# Shaping an antibody against a DUF2267 protein

The target is a DUF2267 domain-containing protein from Actinomycetes: MNEIVELIRRRACLAESRDAERAAHAVLRTLSERISPEAAASLAVQLPAGLADDLRPGGGRGERFELEDFVGRIAHRADLTDPEAVHRAGVVLAVLGRETVQVADEVWDVLPEPLRHLVAARAA

The starting antibody Fv, with heavy (HC) and light (LC) chains each numbered sequentially, is: VH: QVQLVQSGAEVKKPGASVKVSCKASGYNFLDDAISWVRQAPGQGLEWMGWIIPVVGMTSYNQKLQGRVTMTTDTSTSTAYMELRSLRSDDTAVYYCARLPISPFDLLDYWGQGTLVTVSS VL: DIVMTQSPDSLAVSLGERATINCKSSQSLASRGKNKNYLTWYQQKPGQPPKLLIYWASKRYSGVPDRFSGSGSGTDFTLTISSLQAEDVAVYYCQSFSGRFITFGQGTKLEIK

The predicted pose of the binder on its target:
């Protein structure tokens, strides 16, 4: 069983593991659009195969997302409203930061500033 | 007990601005959004916008054409709605309402409403 | 912009009889997985804020009497009151949530015939 998915489910207070899985996929696929192949590979080796597949080489250059763009892509991919996507992204990113040995600096750097603050607060 | 308590009624002249407050209690203010909805006398409900306090992200009804600004003060669990360049057809009761992010995409708790009257 | 249209604008129904209010959206409100419809119903009595009745088209909010039910999907939705009570006299609104925007229907006034 995917321990990361279960942690997300519990922390987001979701009844169904499939909703946690969907959120995790949406966040990882969105990240893959901006992180480098090296950062994607570094993160992927620390994830279960089902989640690691989301981190396909995207050719990104490490540019930071605007908040509305990041949230909008996650909302679309996870079939959520924008407010739901903010909450889910915060939980997913906090769990990823806790459960992977070290989140690459490039992954952190592509996050919109308000989300970086949210993730840091929830990791504590 | 979730509670949203709004500031008192206001009388304004055309061209002025109004800022209505909404103090939230009984839930985690940062996690849920606050939406603002107004209702002119004898008319239906008109959504104005929402704000997500934890990240400051907003969405506005484009019909208000940039006249509205929504903010929060997280230290006091208070949301604010400012409407600028007031016109007589802005006379309405202004409500704040909680927009929970899970499991509901709806407005579950409403403030008592704030009457704003715009008259010359 | 989504347009939400309710019908009728007003309606009079005898006590104990069925009342039916329709809501039509200009765009589908179904989630991509089609497991939710982002359609909500509210009741508003004079001098009061709206009260939540039904969410996700058909789910009754806590404390709402069983005589209230919602149905429909995609663009066409219905609120039904199976046996009208005197306290059900109110204006009823449908609401959509699509992406980041909320839109209300124009309202339907329900009266006792």
């Amino acid at each position: 069983m995917n321990e990361i998915v279960e942690l997300i489910r519990r922390r987001a207070c979701l009844a169904e593991s499939r909703d946690a899985e969907r959120a995790a996929h949406a966040v990882l696929r969105t990240l893959s659009e901006r992180i480098s192949p090296e950062a994607a590979a570094s993160l992927a080796v620390q994830l279960p195969a089902g989640l690691a597949d989301d981190l396909r080489p995207g050719g990104g250059r490490g540019e930071r997302f605007e908040l509305e763009d990041f949230v909008g892509r996650i909302a679309h991919r996870a079939d959520l409203t924008d407010p739901e996507a903010v909450h889910r992204a915060g939980v997913v990113l906090a769990v990823l930061g806790r459960e992977t040995v070290q989140v690459a600096d490039e992954v952190w750097d592509v996050l919109p500033e308000p989300l970086r603050h949210l993730v840091a607060a929830r990791a504590a | 007990q979730v509670q949203l308590v709004q500031s008192g009624a206001e009388v304004k002249k055309p061209g002025a601005s109004v800022k209505v407050s909404c103090k939230a209690s009984g839930y985690n203010f940062l996690d849920d959004a606050i939406s603002w909805v107004r209702q002119a006398p004898g008319q239906g409900l008109e959504w104005m916008g929402w704000i997500i306090p934890v990240v400051g992200m907003t969405s506005y009804n484009q019909k208000l054409q940039g006249r509205v600004t929504m903010t929060t003060d997280t230290s006091t669990s208070t949301a604010y709605m400012e409407l600028r360049s007031l016109r007589s057809d802005d006379t309405a009761v202004y409500y704040c309402a909680r927009l929970p992010i899970s499991p509901f995409d709806l407005l579950d708790y409403w403030g008592q409403g704030t009457l704003v009257t715009v008259s010359s | 912009d989504i347009v939400m249209t309710q019908s009728p604008d007003s309606l009079a129904v005898s006590l104990g009889e069925r009342a039916t209010i329709n809501c039509k959206s200009s765009q589908s409100l179904a989630s991509r997985g089609k497991n939710k419809n982002y359609l909500t119903w509210y009741q508003q009595k004079p001098g009061q804020p709206p009260k939540l009745l039904i969410y996700w088209a058909s789910k009754r909010y806590s404390g709402v009497p069983d005589r209230f039910s919602g149905s429909g999907s995609g663009t066409d939705f219905t609120l039904t009151i199976s046996s009208l009570q005197a306290e059900d006299v109110a204006v009823y609104y449908c609401q959509s949530f699509s992406g980041r925007f909320i839109t209300f229907g124009q309202g339907t006034k329900l009266e006792i015939k």

All structures and outcomes here are computed predictions, plausible but untested by experiment.

## The loops around target Glu68, Asp79 and Asp82

Does HC Met57→Leu + LC Gly99→Arg increase binding, decrease it or leave it unchanged? The methionine lies against target Leu67, Glu68, Val71 and Asp82, and the glycine shares a backbone hydrogen bond with Asp82.

Predicted binding increases, and this mutant becomes the running best. Leucine keeps all those partners except Asp82, while arginine retains the backbone bond and leans on target Ala75 and Asp82. That added packing may help, though neither change can be credited alone.

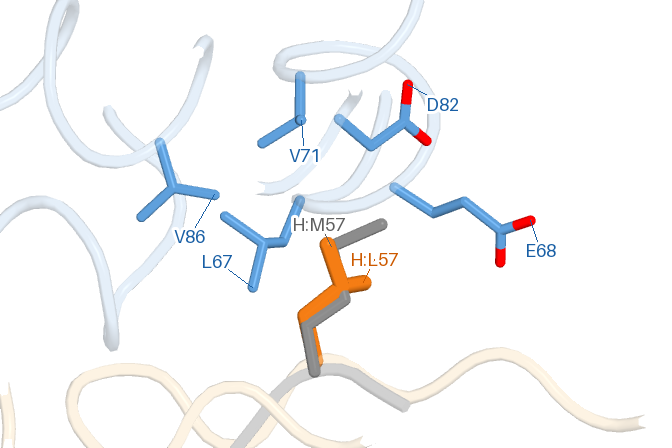
HC Met57→Leu beside target Leu67, Glu68, Val71, Asp82 and Val86, with the old side chain gray, the new orange and target residues blue. In every panel, a dashed line is a polar contact in that particular model; the description keeps to bonds found in a majority of the models.

What does LC Arg32→Lys do to the strength of the complex? This arginine hydrogen-bonds to the backbone of target His76 and also engages Asp79.

Nothing notable is predicted, so the running best stands. Lysine keeps the Asp79 contacts but loses the His76 bond. New packing by HC Phe104 and LC Tyr38 may compensate.

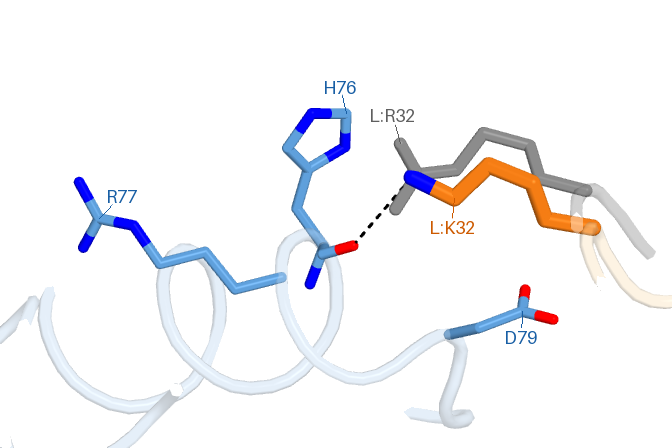
LC Arg32→Lys near target His76, Arg77 and Asp79.

Could LC Arg100→Ile cost the binder some of its grip? The arginine forms salt bridges with target Glu68 and Asp82.

Yes, the modelled grip loosens greatly. The antibody adopts a different pose, with isoleucine against target Leu67, Glu68, Val71 and Val86. A hydrocarbon cannot pair with carboxylates, so the lost charge probably helps orient the binder.

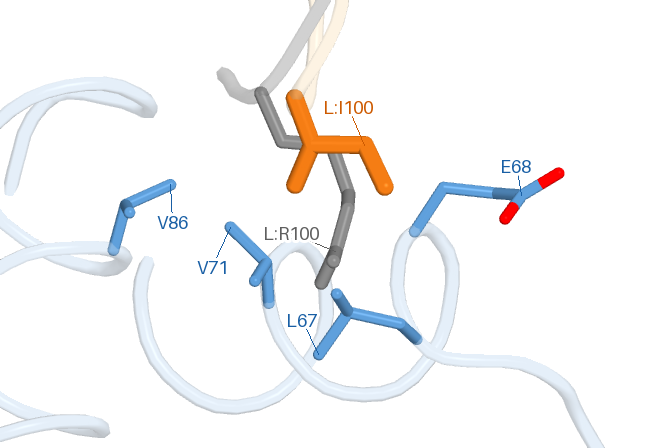
LC Arg100→Ile with target Leu67, Glu68, Val71 and Val86, the old binder laid onto the new pose.

Would HC Leu57→Arg + HC Ile101→Phe make a stronger or weaker binder? The leucine rests on target Leu67, Glu68 and Val71, the isoleucine on target His87.

Much weaker, by prediction. The antibody cannot be placed reliably, leaving no new contacts to interpret. A charge on a largely nonpolar patch could be responsible, as could a bulky ring beside His87.

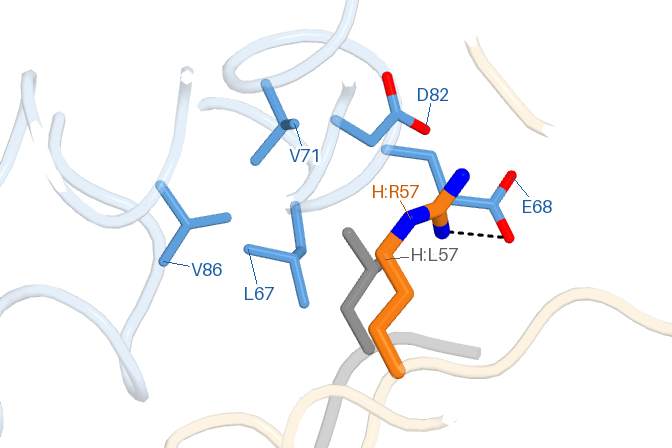
HC Leu57→Arg among target Leu67, Glu68, Val71, Asp82 and Val86.

Should binding rise, fall or hold steady with HC Leu57→Glu + LC Arg99→Pro? The leucine covers that same patch, while the arginine touches target Ala75 and bonds backbone to backbone with Asp82.

It is predicted to fall sharply, and no dependable bound arrangement emerges. Glutamate may repel target Glu68, and proline, rigid and lacking an amide hydrogen, may disrupt the backbone pairing.

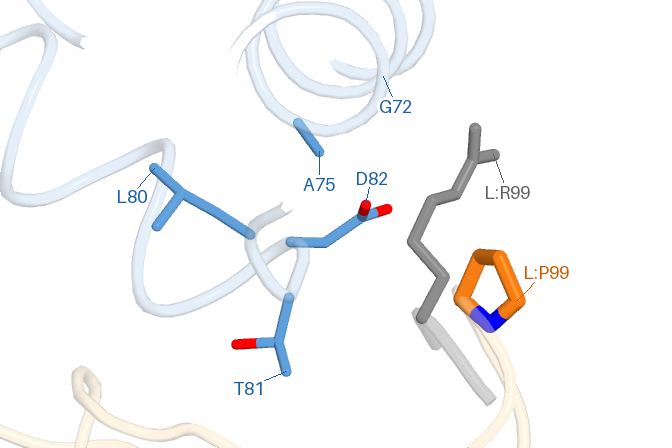
LC Arg99→Pro laid onto the earlier design's pose, with target Gly72, Ala75, Leu80, Thr81 and Asp82.

How does LC Gly33→His + LC Arg100→Tyr affect the complex? The glycine only grazes target Asp79, while the arginine pairs with target Glu68 and Asp82.

It weakens the modelled complex. Histidine meets target Arg22 and Asp79, bonding to the latter through its backbone, and tyrosine lies against Asp82. The lost salt bridges plausibly outweigh those gains.

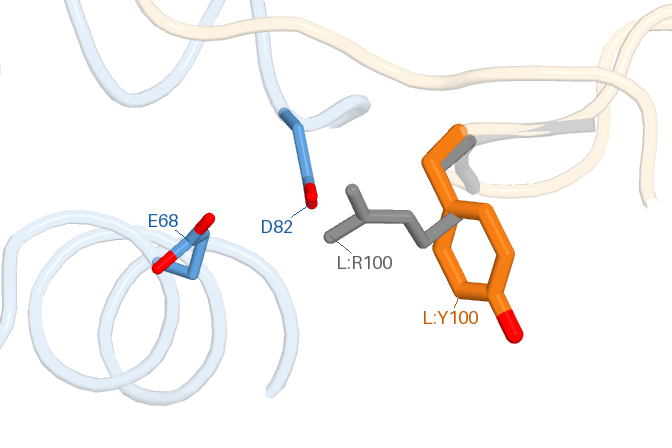
LC Arg100→Tyr beside target Glu68 and Asp82.

Might LC Arg99→Ser loosen the binder's hold? Besides its backbone bond, the arginine presses against target Ala75 and Asp82.

No, the predicted hold stays about the same, and the running best keeps arginine. Serine gives up the packing but preserves the backbone bond, while LC Arg32 gains a bond to target His76 and LC Tyr38 reaches target Thr81. These may offset the loss.

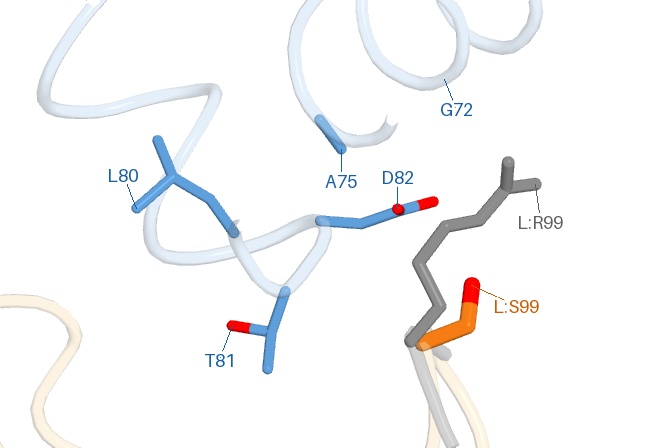
LC Arg99→Ser near target Gly72, Ala75, Leu80, Thr81 and Asp82.

## The heavy-chain side of the interface

If HC Trp50→Asn + HC Val55→Phe were made, would you expect a stronger or weaker binder? The tryptophan covers target Asp82 and Pro83, and the valine nestles among target Leu67, Val86, Pro114 and Leu118.

Far weaker is the prediction, with no trustworthy placement on the target. Asparagine may leave a gap where the broad ring sits, and phenylalanine may overfill a hollow that suits valine.

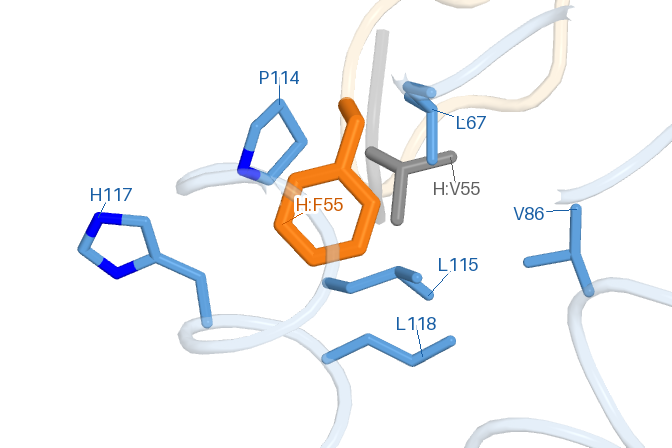
HC Val55→Phe among target Leu67, Val86, Pro114, Leu115, His117 and Leu118.

Is binding increased, decreased or unchanged by HC Pro103→Ser? This proline, in the third heavy-chain binding loop, makes no lasting contact with the target.

Computed binding is increased, giving a new running best. Serine has no stable partner either, so local contacts do not explain the result. Elsewhere, HC Phe104 meets target Pro83, LC Tyr38 meets target Thr81, and LC Lys36 forms a salt bridge with target Glu84, though LC Arg99 loses its packing against target Asp82. A more flexible loop may let the antibody settle better.

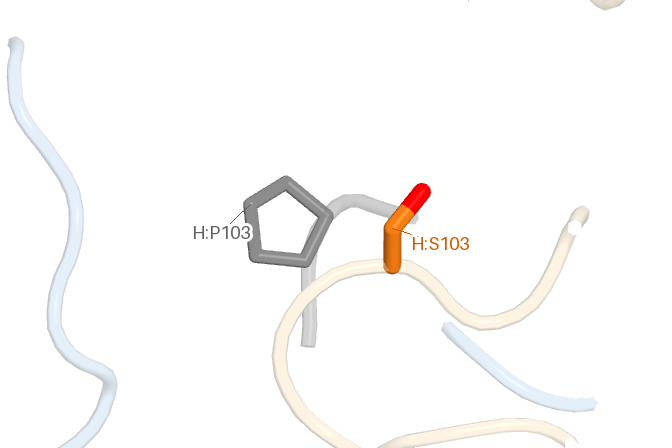
HC Pro103→Ser, the old binder laid onto the new pose, with no target residue near enough to draw.

What happens to the complex with HC Asp31→Pro + HC Leu57→Arg? The aspartate forms a salt bridge with target Arg122, and the leucine still touches target Leu67, Glu68 and Val71.

Its predicted strength drops steeply, and the binding geometry becomes uncertain. Every mutant with a charge at HC position 57 has fared badly, suggesting a nonpolar preference, although each carries another change too.

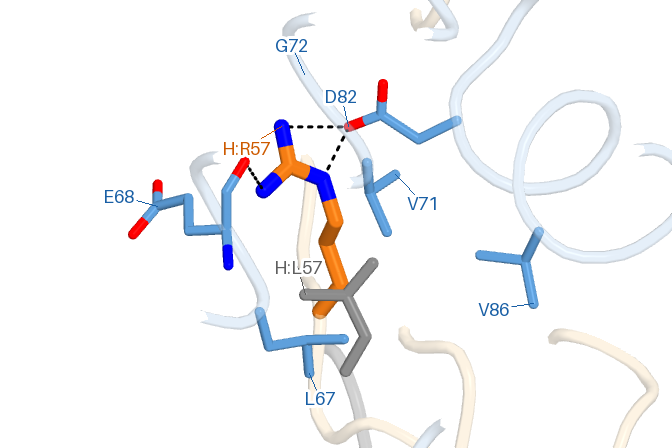
HC Leu57→Arg with target Leu67, Glu68, Val71, Gly72, Asp82 and Val86.

## Both chains along target Asp79 to Val86

Could LC Tyr38→Arg + LC Arg100→Lys cost the binder some grip? In the running best, the tyrosine touches target Thr81 and hydrogen-bonds to Glu84, while the arginine pairs with target Asp82.

No, the predicted grip tightens, and both changes join the running best. LC Arg38 still touches Thr81, bonds to the backbone of target Asp79 and forms a salt bridge with Glu84. LC Lys100 lies against Asp82 and pairs with target Glu68, while HC Ser102 gains contacts with target His87 and Arg88. Positive charges probably suit this acidic surface, but each change's share is unknown.

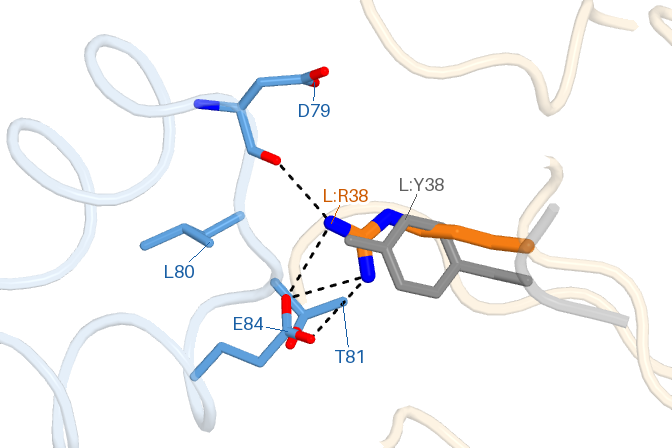
LC Tyr38→Arg beside target Asp79, Leu80, Thr81 and Glu84.

Would you call HC Ile52→Pro + LC Arg38→Trp a stronger or weaker binder? The isoleucine sits on target Pro83 and Val86, and the arginine engages target Asp79, Thr81 and Glu84.

Much weaker, as modelled. The pose shifts, proline makes no consistent contact, and tryptophan lies across target Asp79, Leu80 and Thr81 without arginine's polar bonds. Losing both a nonpolar anchor and a charge pair is the likely cause.

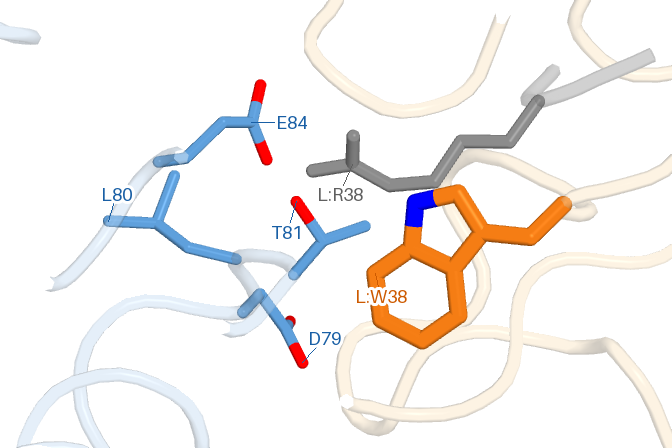
LC Arg38→Trp near target Asp79, Leu80, Thr81 and Glu84.

Does HC Leu30→Gln + HC Ile52→Asp raise binding, lower it or leave it alone? The leucine has no regular target partner, whereas the isoleucine covers target Pro83 and Val86.

It lowers predicted binding greatly. Glutamine just brushes target Ala121 and Arg122, and aspartate scarcely reaches Val86. The likelier culprit is aspartate, a short, charged side chain facing nonpolar ones, though it is not tested alone.

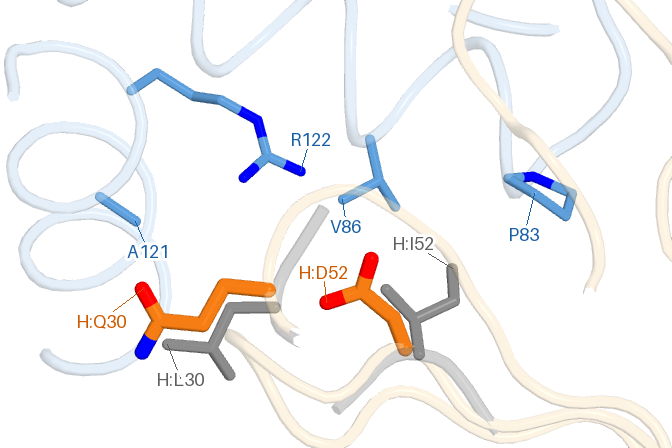
HC Ile52→Asp + HC Leu30→Gln with target Pro83, Val86, Ala121 and Arg122.

What does HC Trp50→His do to the strength of the complex? The tryptophan spans target Asp82 and Pro83.

It is expected to weaken it. Histidine only skims Pro83, HC Ile101 loses touch with that residue, and HC Ser102 lets go of target His87 and Arg88. The smaller, more polar ring apparently cannot replace tryptophan's broad surface.

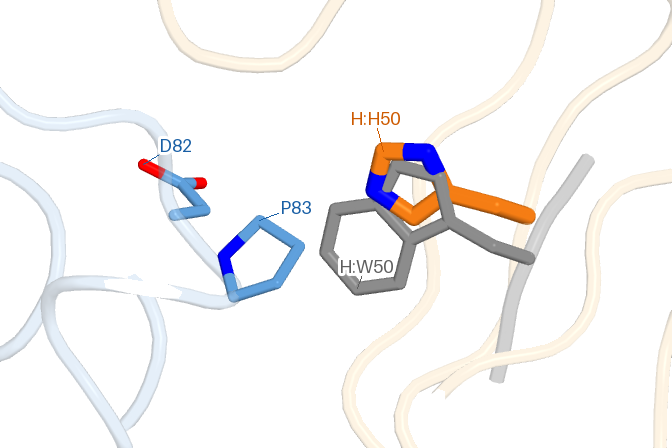
HC Trp50→His beside target Asp82 and Pro83.

Could LC Arg99→Val loosen the grip? The arginine now rests on target Gly72 and Ala75, and holds Asp82 by both a backbone bond and a salt bridge.

Yes, the computed grip loosens greatly. Valine keeps only the backbone bond, and heavy-chain contacts rearrange. Since serine is tolerated in an earlier design, shortening alone seems an incomplete explanation. The salt bridge, absent from that design, may matter here, or valine's branching may strain the loop.

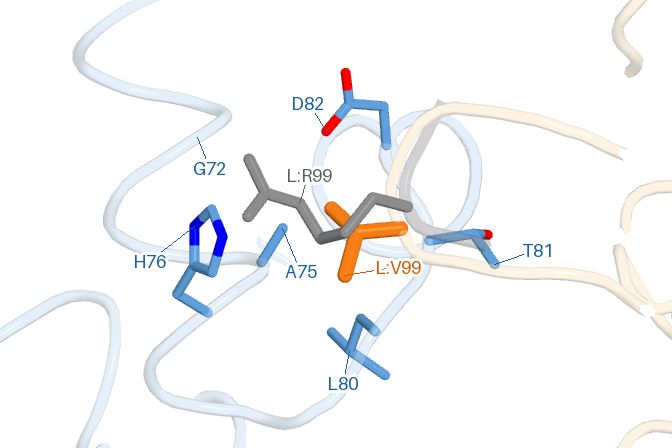
LC Arg99→Val with target Gly72, Ala75, His76, Leu80, Thr81 and Asp82.

## The whole interface

The best design combines HC Met57→Leu + HC Pro103→Ser + LC Tyr38→Arg + LC Gly99→Arg + LC Arg100→Lys and is predicted to bind far better than the start.

Its sequence is: VH: QVQLVQSGAEVKKPGASVKVSCKASGYNFLDDAISWVRQAPGQGLEWMGWIIPVVGLTSYNQKLQGRVTMTTDTSTSTAYMELRSLRSDDTAVYYCARLPISSFDLLDYWGQGTLVTVSS VL: DIVMTQSPDSLAVSLGERATINCKSSQSLASRGKNKNRLTWYQQKPGQPPKLLIYWASKRYSGVPDRFSGSGSGTDFTLTISSLQAEDVAVYYCQSFSRKFITFGQGTKLEIK

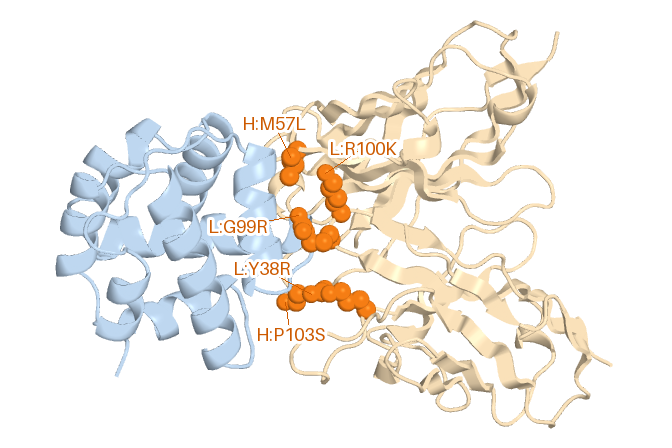
The final complex, target pale blue and binder pale orange, with side chains that differ from the start as orange spheres.

So what does this target want? The predictions favor nonpolar heavy-chain packing around target Leu67, Val71, Pro83 and Val86: a broad ring at HC Trp50 and aliphatic side chains at HC Ile52, HC Val55 and HC Leu57. They also prefer serine to proline at HC position 103, just outside the contact surface.

Opposite the target's acidic Glu68, Asp79, Asp82 and Glu84, they favor positive side chains at LC positions 32, 36, 38 and 100, with LC Arg99 pairing its backbone with that of target Asp82.

They argue against shrinking HC Trp50, removing the charge at LC position 100 or placing valine at LC position 99. More tentatively, because these changes come paired with others, they disfavor charge at HC positions 52 and 57, extra bulk at HC position 55, and proline in place of a contacting residue.